# Mutations in a minibinder against an addiction module antitoxin

The target was an addiction module antitoxin from Actinomycetes.

Target sequence: MSSTYRTVFRPEAQAELRKAPRDMALRILVKLTERETDPLGYNTTALVSQPDRRRLRVGDYRVIYTIDEGELTVWVVRVGHRSTVYDT

Starting binder sequence: QEELERGLRRLLRALESGELEREVDERYKNDPELRELYPLLKAMLKKAKRSAKSVRAWRNYQEDAAETEALLTPEDKEIFREFRAMLRRAMKSQ

Predicted complex (target, then binder):
């Protein structure tokens, strides 16, 4: 029986999503919704420096999130263009 | 509550029959301004089908839908509210 994760954006990630172009923000939301049954799936990788964080690739954007399996929650920590999302 | 459980059973039947998917397709699929929003509506409909199977899952779905709505532009938010209202109507239909 598949688990259904919920997705919660931390405040910084909310602000970052709102700054993204509309089409990209919608694509990100679609991809996150699709990933809630398999948050470790295709196009996601663990970050080397922070292995409890995962990265989802959406075009030129990256979504950095963590998984709380106990609460069945995907926490979106950062959203940003691939050129800048790792700088902070 | 028993009334919420009955509503969820009605909603699940409407989702499993394809009725709500056809309504979303008819209303939104071919509108060029909604090209990027339509896939989100379809993804949320699929999630509703998984989530309508229990009260706990449905409560989580409602929280996700509210979070999603809050992140949308004003114009997309209005359409998303219509989508959510469609689901609520299906719960009340006898």
């Amino acid at each position: 029986m598949s688990s259904t994760y919920r997705t919660v954006f931390r405040p910084e990630a909310q602000a970052e999503l709102r700054k993204a172009p509309r089409d990209m923000a919608l694509r990100i939301l679609v991809k996150l919704t699709e990933r809630e049954t398999d948050p470790l799936g295709y196009n996601t990788t663990a970050l080397v420096s922070q292995p409890d964080r995962r990265r989802l690739r959406v075009g030129d954007y990256r979504v950095i999130y963590t998984i709380d399996e106990g609460e069945l929650t995907v926490w979106v920590v950062r959203v940003g263009h691939r050129s800048t999302v790792y700088d902070t | 509550q028993e009334e919420l459980e009955r509503g969820l059973r009605r909603l699940l039947r409407a989702l499993e029959s394809g009725e709500l998917e056809r309504e979303v397709d008819e209303r939104y699929k071919n509108d060029p301004e909604l090209r990027e929003l339509y896939p989100l509506l379809k993804a949320m409909l699929k999630k509703a089908k998984r989530s309508a199977k229990s009260v706990r899952a449905w409560r989580n779905y409602q929280e996700d839908a509210a979070e999603t709505e809050a992140l949308l532009t004003p114009e997309d938010k209005e359409i998303f509210r219509e989508f959510r209202a469609m689901l609520r109507r299906a719960m009340k239909s006898q």

All structures and effects on binding described here were computed, and are presumably reasonable estimates rather than measurements.

## E36I, D64S and E67I

In silico, the affinity of the E36I/D64S/E67I mutant was on par with the baseline, here the starting design. Binder I36 exchanged a salt bridge to target R22 for packing, S64 kept a hydrogen bond to the target's T7 backbone without placing a negative charge near target E36, and I67 lay against target V8 and F9 but lost a backbone hydrogen bond. Gains and losses may have cancelled, and the mutations were not kept.

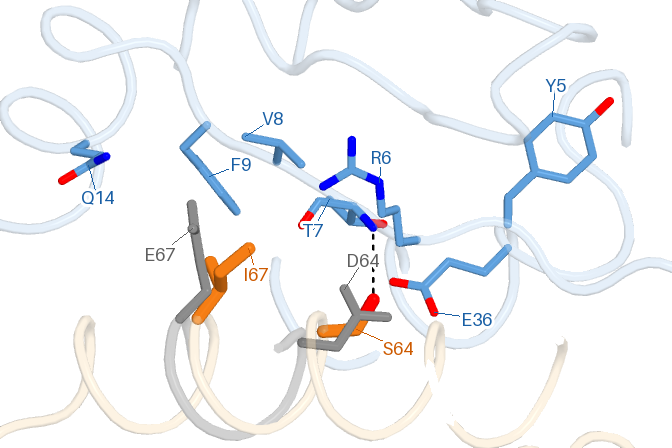
D64S and E67I near target R6, T7, V8 and F9, with old side chains gray, new ones orange and target residues blue. Dashes in these pictures mark polar contacts in a single prediction; the description keeps to bonds found in a majority of the models.

## T68I, L71F and E75D

The T68I/L71F/E75D mutant was predicted to bind more avidly and became the baseline. On binder helix 4, I68 settled against target L29, which threonine had only grazed. F71 retained leucine's contacts with target F9, Q14 and L17 and also reached R18 and L29. Binder position 75 made no lasting contact in either form, so fuller hydrophobic packing seemed the likeliest cause.

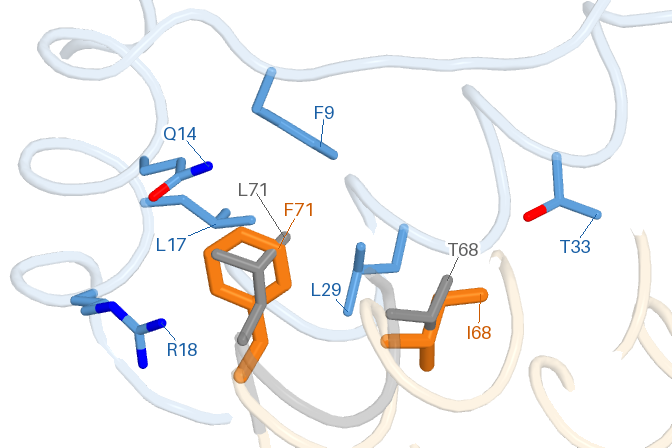
L71F and T68I with target F9, Q14, L17, R18 and L29.

## E33I, L37R and I68V

For E33I, L37R and I68V, the computed call was no difference, and the baseline stood. The binder lost a backbone hydrogen bond from position 33 to target R22, its R37 approached that like-charged arginine instead of covering target L26, and its shorter V68 scarcely reached target L29. The contacts did not explain why these losses were tolerated.

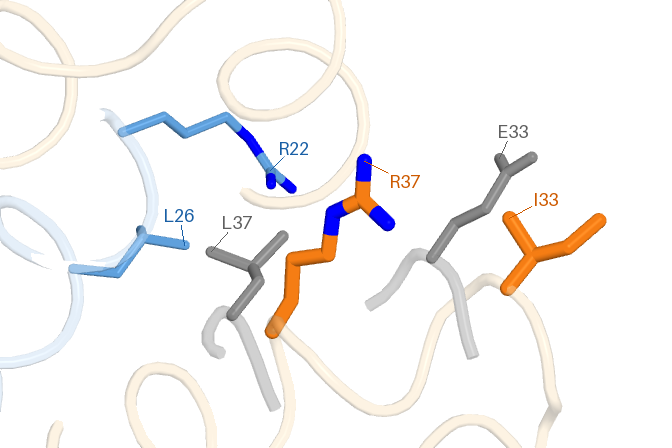
L37R and E33I near target R22 and L26.

## A43L, R50K and E63A

A43L, R50K and E63A, applied to the baseline, yielded a binder predicted to be looser. Binder L43 spread from target T33 onto V30 and E34, but K50 gave up arginine's salt bridge to target E36 and most of its contact with T4 and T37. Binder A63 could not pair with target R6. The lost interactions may have outweighed the added packing.

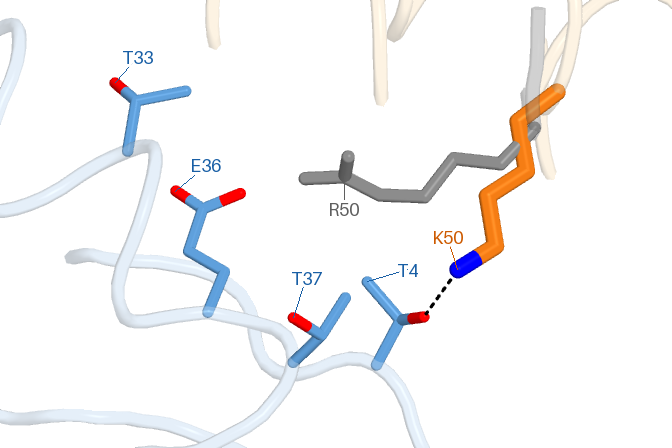
R50K beside target T4, T33, E36 and T37.

## L37F, L40D and D76Q

L37F, L40D and D76Q were predicted to strongly disfavor complex formation, and the mutant could not be placed reliably. In the baseline, binder L37 covered target L26, L40 rested on target L29 and V30, and D76 paired with target R22. Burying an aspartate against nonpolar side chains is costly, which made L40D a plausible but unisolated cause.

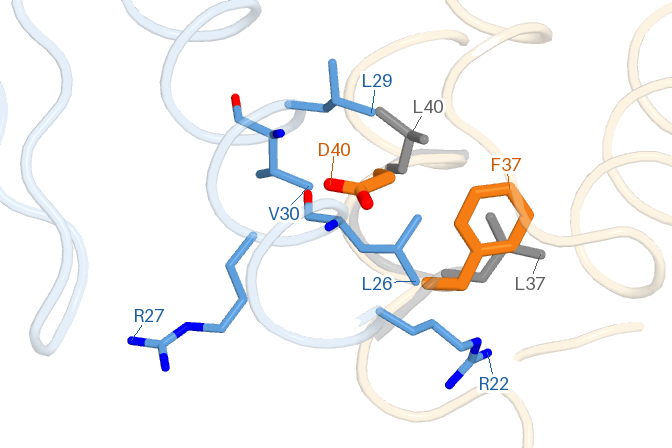
L40D and L37F, laid onto the baseline pose, near target L26, L29 and V30.

## K47T, E67S and I68A

With K47T, E67S and I68A made, the binder was expected to bind worse than the baseline. Binder T47 lost lysine's salt bridge to target E36, A68 largely withdrew from target L29, and S67 remained as marginal as the glutamate before it. The side chains at 47 and 68 were probably too short to engage their partners.

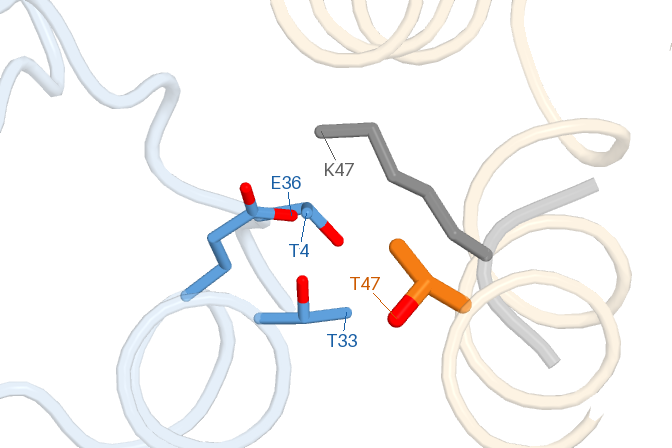
K47T with target T4, T33 and E36.

## E67Y, A70V and F71L

In silico, the affinity of the E67Y/A70V/F71L mutant declined relative to the baseline. Binder Y67 gained packing on target V8 and F9 and a hydrogen bond to the F9 backbone, while V70 preserved its backbone bond to target R18. However, binder L71 no longer packed against target R18 or L29, and I68 also lost its hold on L29. This supported, without isolating, a role for the phenylalanine ring.

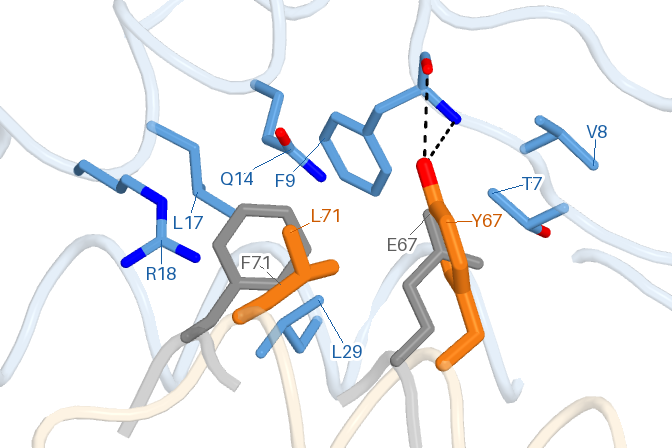
F71L and E67Y among target V8, F9, L17, R18 and L29.

## E36K, A43D and R50H

The E36K/A43D/R50H mutant was predicted to bind far less avidly than the baseline, and no dependable arrangement emerged. Along binder helix 3, E36 had touched target D23, L26 and R27, A43 had met target T33, and R50 had paired with target E36. A charge in alanine's small space and the removal of arginine may both have contributed.

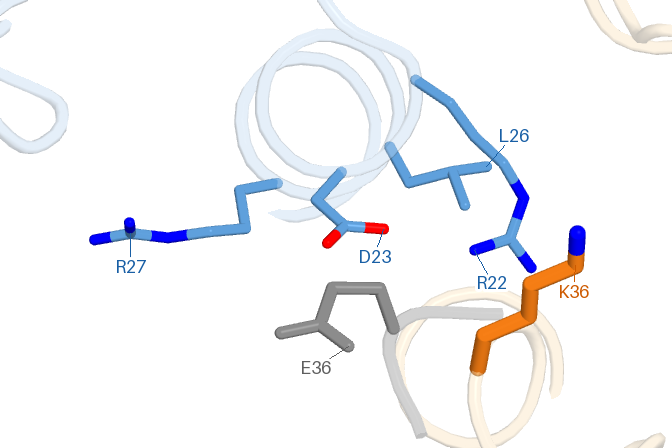
E36K, laid onto the baseline pose, near target R22, D23, L26 and R27.

## L40Q, D64E and E67K

For L40Q, D64E and E67K, the computed call was far worse, with the binding geometry unresolved. The binder's leucine facing target L29 and V30 became polar, its acid paired with target R6 grew longer, and its lightly engaged position 67 reversed charge. Loss of a close hydrophobic fit at position 40 was one possible explanation.

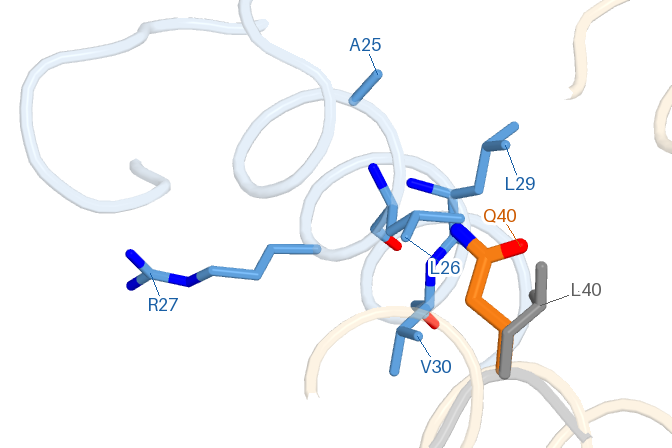
L40Q, laid onto the baseline pose, near target L26, L29 and V30.

## E36D, P39E and E67Q

E36D, P39E and E67Q yielded a binder modelled as tighter, and all three entered the baseline. Binder Q67 formed a hydrogen bond to the target's T7 backbone and leaned on F9, where glutamate had made only glancing contact. Binder D36 kept the same neighbors, and position 39 still only brushed target V30. A neutral amide can both donate and accept hydrogen bonds, which may suit this target strand, although its contribution was not isolated.

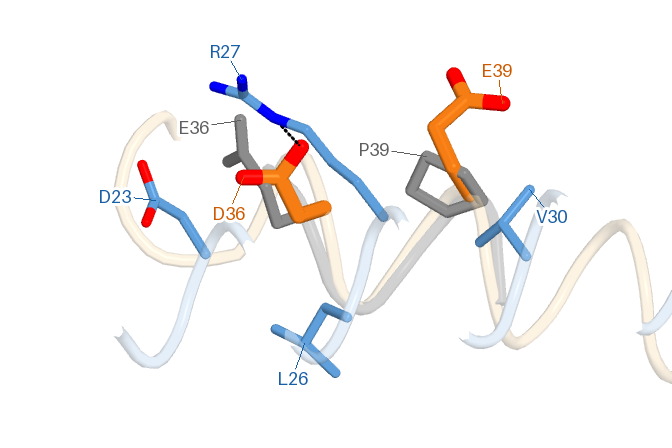
E36D and P39E with target D23, L26, R27 and V30.

## E33D, E39I and E63D

E33D, E39I and E63D were predicted to leave complex formation essentially unaffected and were not retained. Binder D33 kept the backbone hydrogen bond to target R22, I39 gained packing on target V30, and the shorter D63 lost the salt bridge to target R6. Either these changes offset each other or neither mattered much.

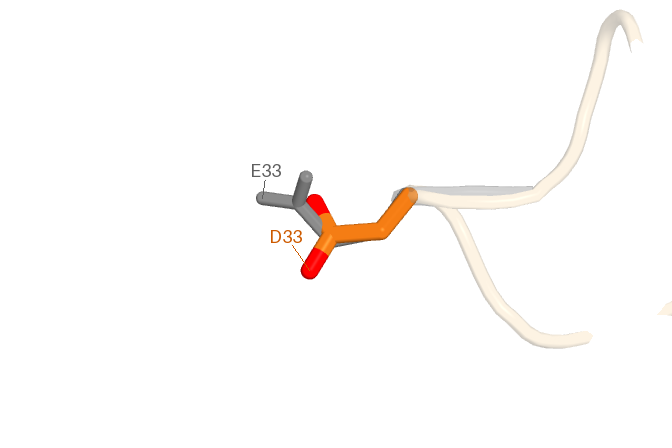
E33D, with no target residue close enough to be drawn.

## E33D, D36Y and K47H

With E33D, D36Y and K47H made, the binder was expected to bind far worse than the baseline. Binder Y36 retained packing on target D23, L26 and R27, but H47 offered target E36 a hydrogen bond in place of a salt bridge. Binder D33 disengaged, and N60 and D64 lost their bonds to target R6. Weaker charge pairing may have contributed, since histidine is mostly neutral.

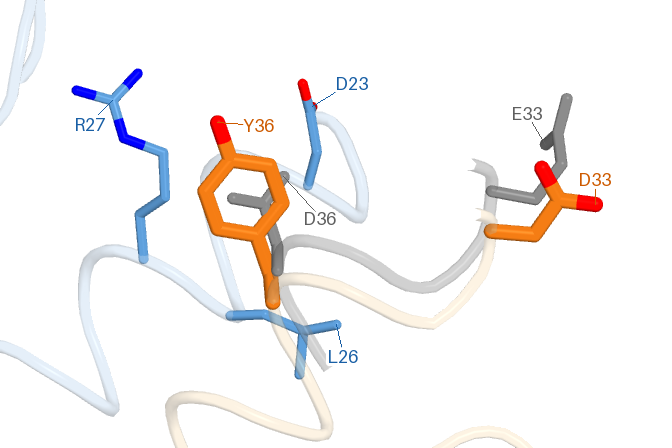
D36Y and E33D with target D23, L26 and R27.

## E33D, D36E and L72H

In silico, the affinity of the E33D/D36E/L72H mutant fell far below the baseline, and its placement was uncertain. E33D had been tolerated once, and D36E restored an earlier residue. Suspicion therefore fell on L72H, which put a polar ring in a binder loop bordering the hydrophobic L26 and L29 of the target.

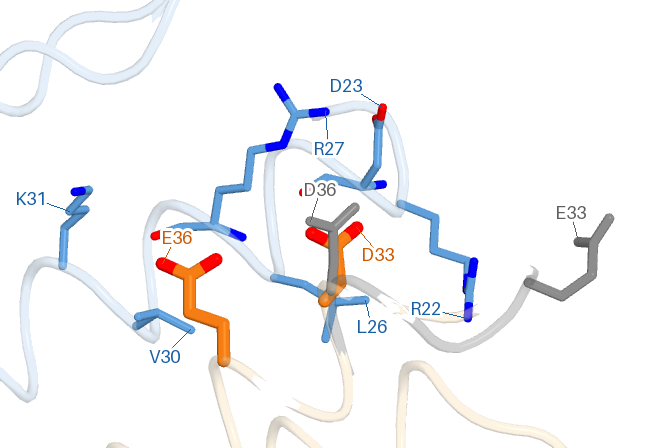
D36E and E33D, laid onto the baseline pose, near target R22, D23, L26 and R27.

## E39L, K53P and K92A

The E39L/K53P/K92A mutant was predicted to bind about as well as the baseline, which was kept. Binder L39 only skimmed target V30, as glutamate had, and binder positions 53 and 92 had no persistent target contact before or after. These sites were presumably too peripheral to matter.

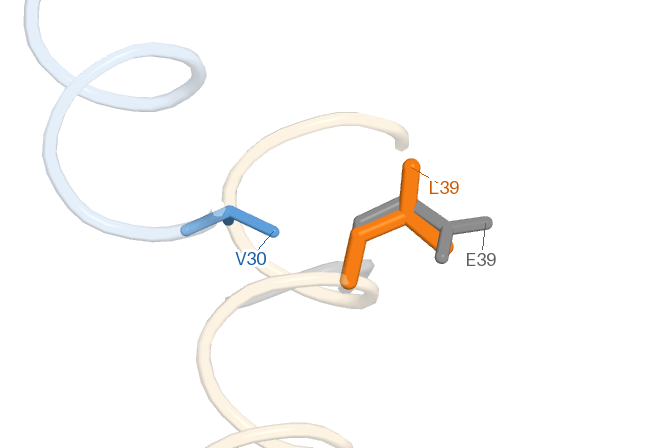
E39L beside target V30.

## E33K, L34A and I68L

For E33K, L34A and I68L, the computed call was far worse, and no trustworthy complex was obtained. Binder E33 had bonded to target R22 through the backbone, L34 had grazed the same arginine, and I68 had rested on target L29. Altered shape at 68 or lost support for the loop at 34 could have been responsible, but the cause remained open.

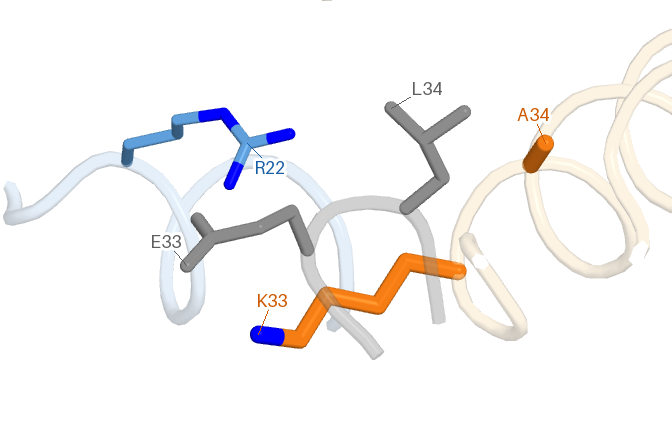
E33K and L34A, laid onto the baseline pose, near target R22.

## L40F, K47L and D76W

L40F, K47L and D76W, applied to the baseline, yielded a binder predicted to be much looser, with no reliable bound structure. The mutations removed the binder charges that had paired with target E36 and R22, and introduced a bulky ring opposite target L29 and V30. Lost salt bridges and crowding were both plausible penalties.

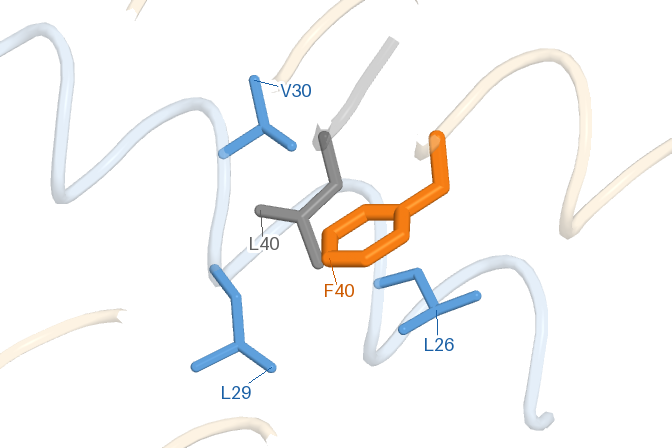
L40F with target L26, L29 and V30.

## E39D, L40I and L72F

E39D, L40I and L72F were predicted to strongly disfavor complex formation. Yet binder I40 still met target L29 and V30, F72 gained packing on target L26, and D39 stayed marginal. Binder E33 lost its backbone bond to target R22, while Q67 gained one to target F9. These modest changes did not explain so large a decline.

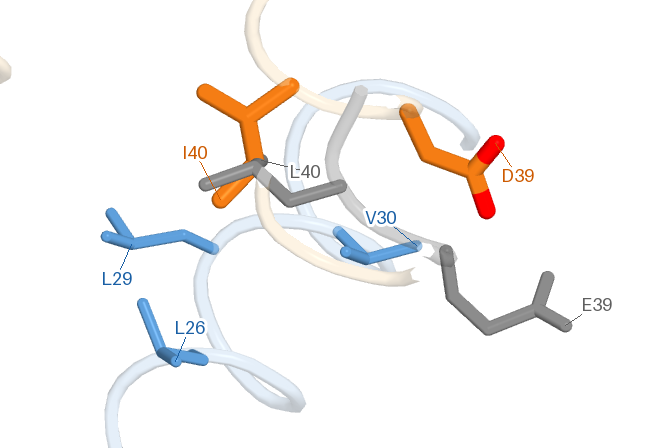
L40I and E39D near target L26, L29 and V30.

## E39R, K47R and D76E

With E39R, K47R and D76E made, the binder was expected to bind far worse than the baseline. Binder R47 lay against target T33 and E36 without forming lysine's salt bridge, whereas E76 stayed paired with target R22 and R39 hardly reached target V30. Contacts also shifted elsewhere, with losses at binder E33, L37 and N60. Side-chain geometry may thus have mattered even where charge was conserved.

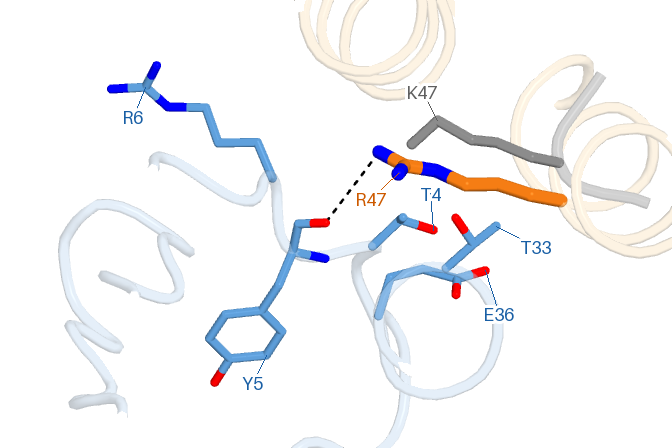
K47R among target T4, R6, T33 and E36.

## E33R, L37A and E39L

In silico, the affinity of the E33R/L37A/E39L mutant matched the baseline, and the mutations were not adopted. Binder R33 lost the backbone bond to target R22, A37 retreated from target L26, and L39 remained at the fringe of target V30. As with E33I and L37R, the result suggested that these contacts were dispensable.

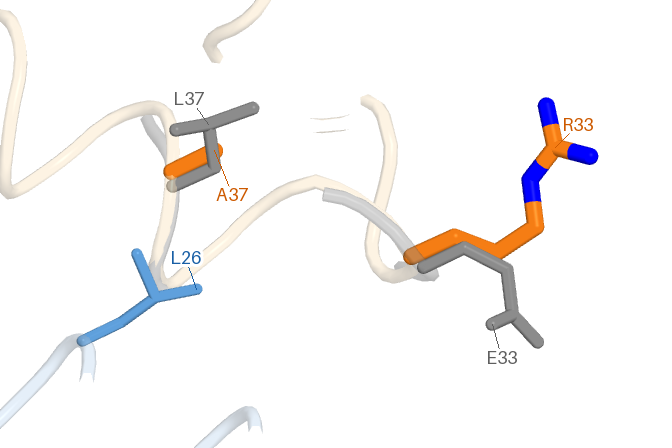
L37A and E33R near target L26.

## The final design and what the target favored

The best design carried E36D, P39E, E67Q, T68I, L71F and E75D. It was predicted to bind far better than the starting design, through a confidently modelled interface.

Final binder sequence: QEELERGLRRLLRALESGELEREVDERYKNDPELRDLYELLKAMLKKAKRSAKSVRAWRNYQEDAAQIEAFLTPDDKEIFREFRAMLRRAMKSQ

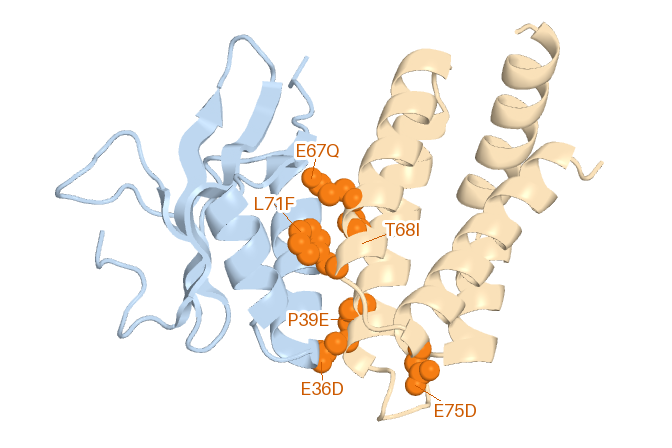
The final complex, with the target pale blue, the binder pale orange and side chains that differ from the start as orange spheres.

The predictions favored a closely fitted hydrophobic center around target L29, with binder L40 against L29 and V30, I68 against L29, and an aromatic F71 spanning target F9, Q14, L17, R18 and L29. Valine was tolerated at binder position 68, whereas mutants containing alanine or leucine there fared worse.

Around this center, they favored polar side chains of suitable reach: binder K47 and R50 for target E36, N60 and D64 for target R6, D76 for target R22, and Q67 for the target's T7 backbone. The best design also had a small alanine at 43 and an aspartate at 36. Binder positions 33, 37 and 39 accepted varied chemistry.

The predictions argued against disturbing binder L40, K47, L72 or D76, since every mutant altered at one of these sites was expected to bind more weakly, even with a conservative replacement. Because mutations always came in groups, these preferences remained inferences about the individual positions.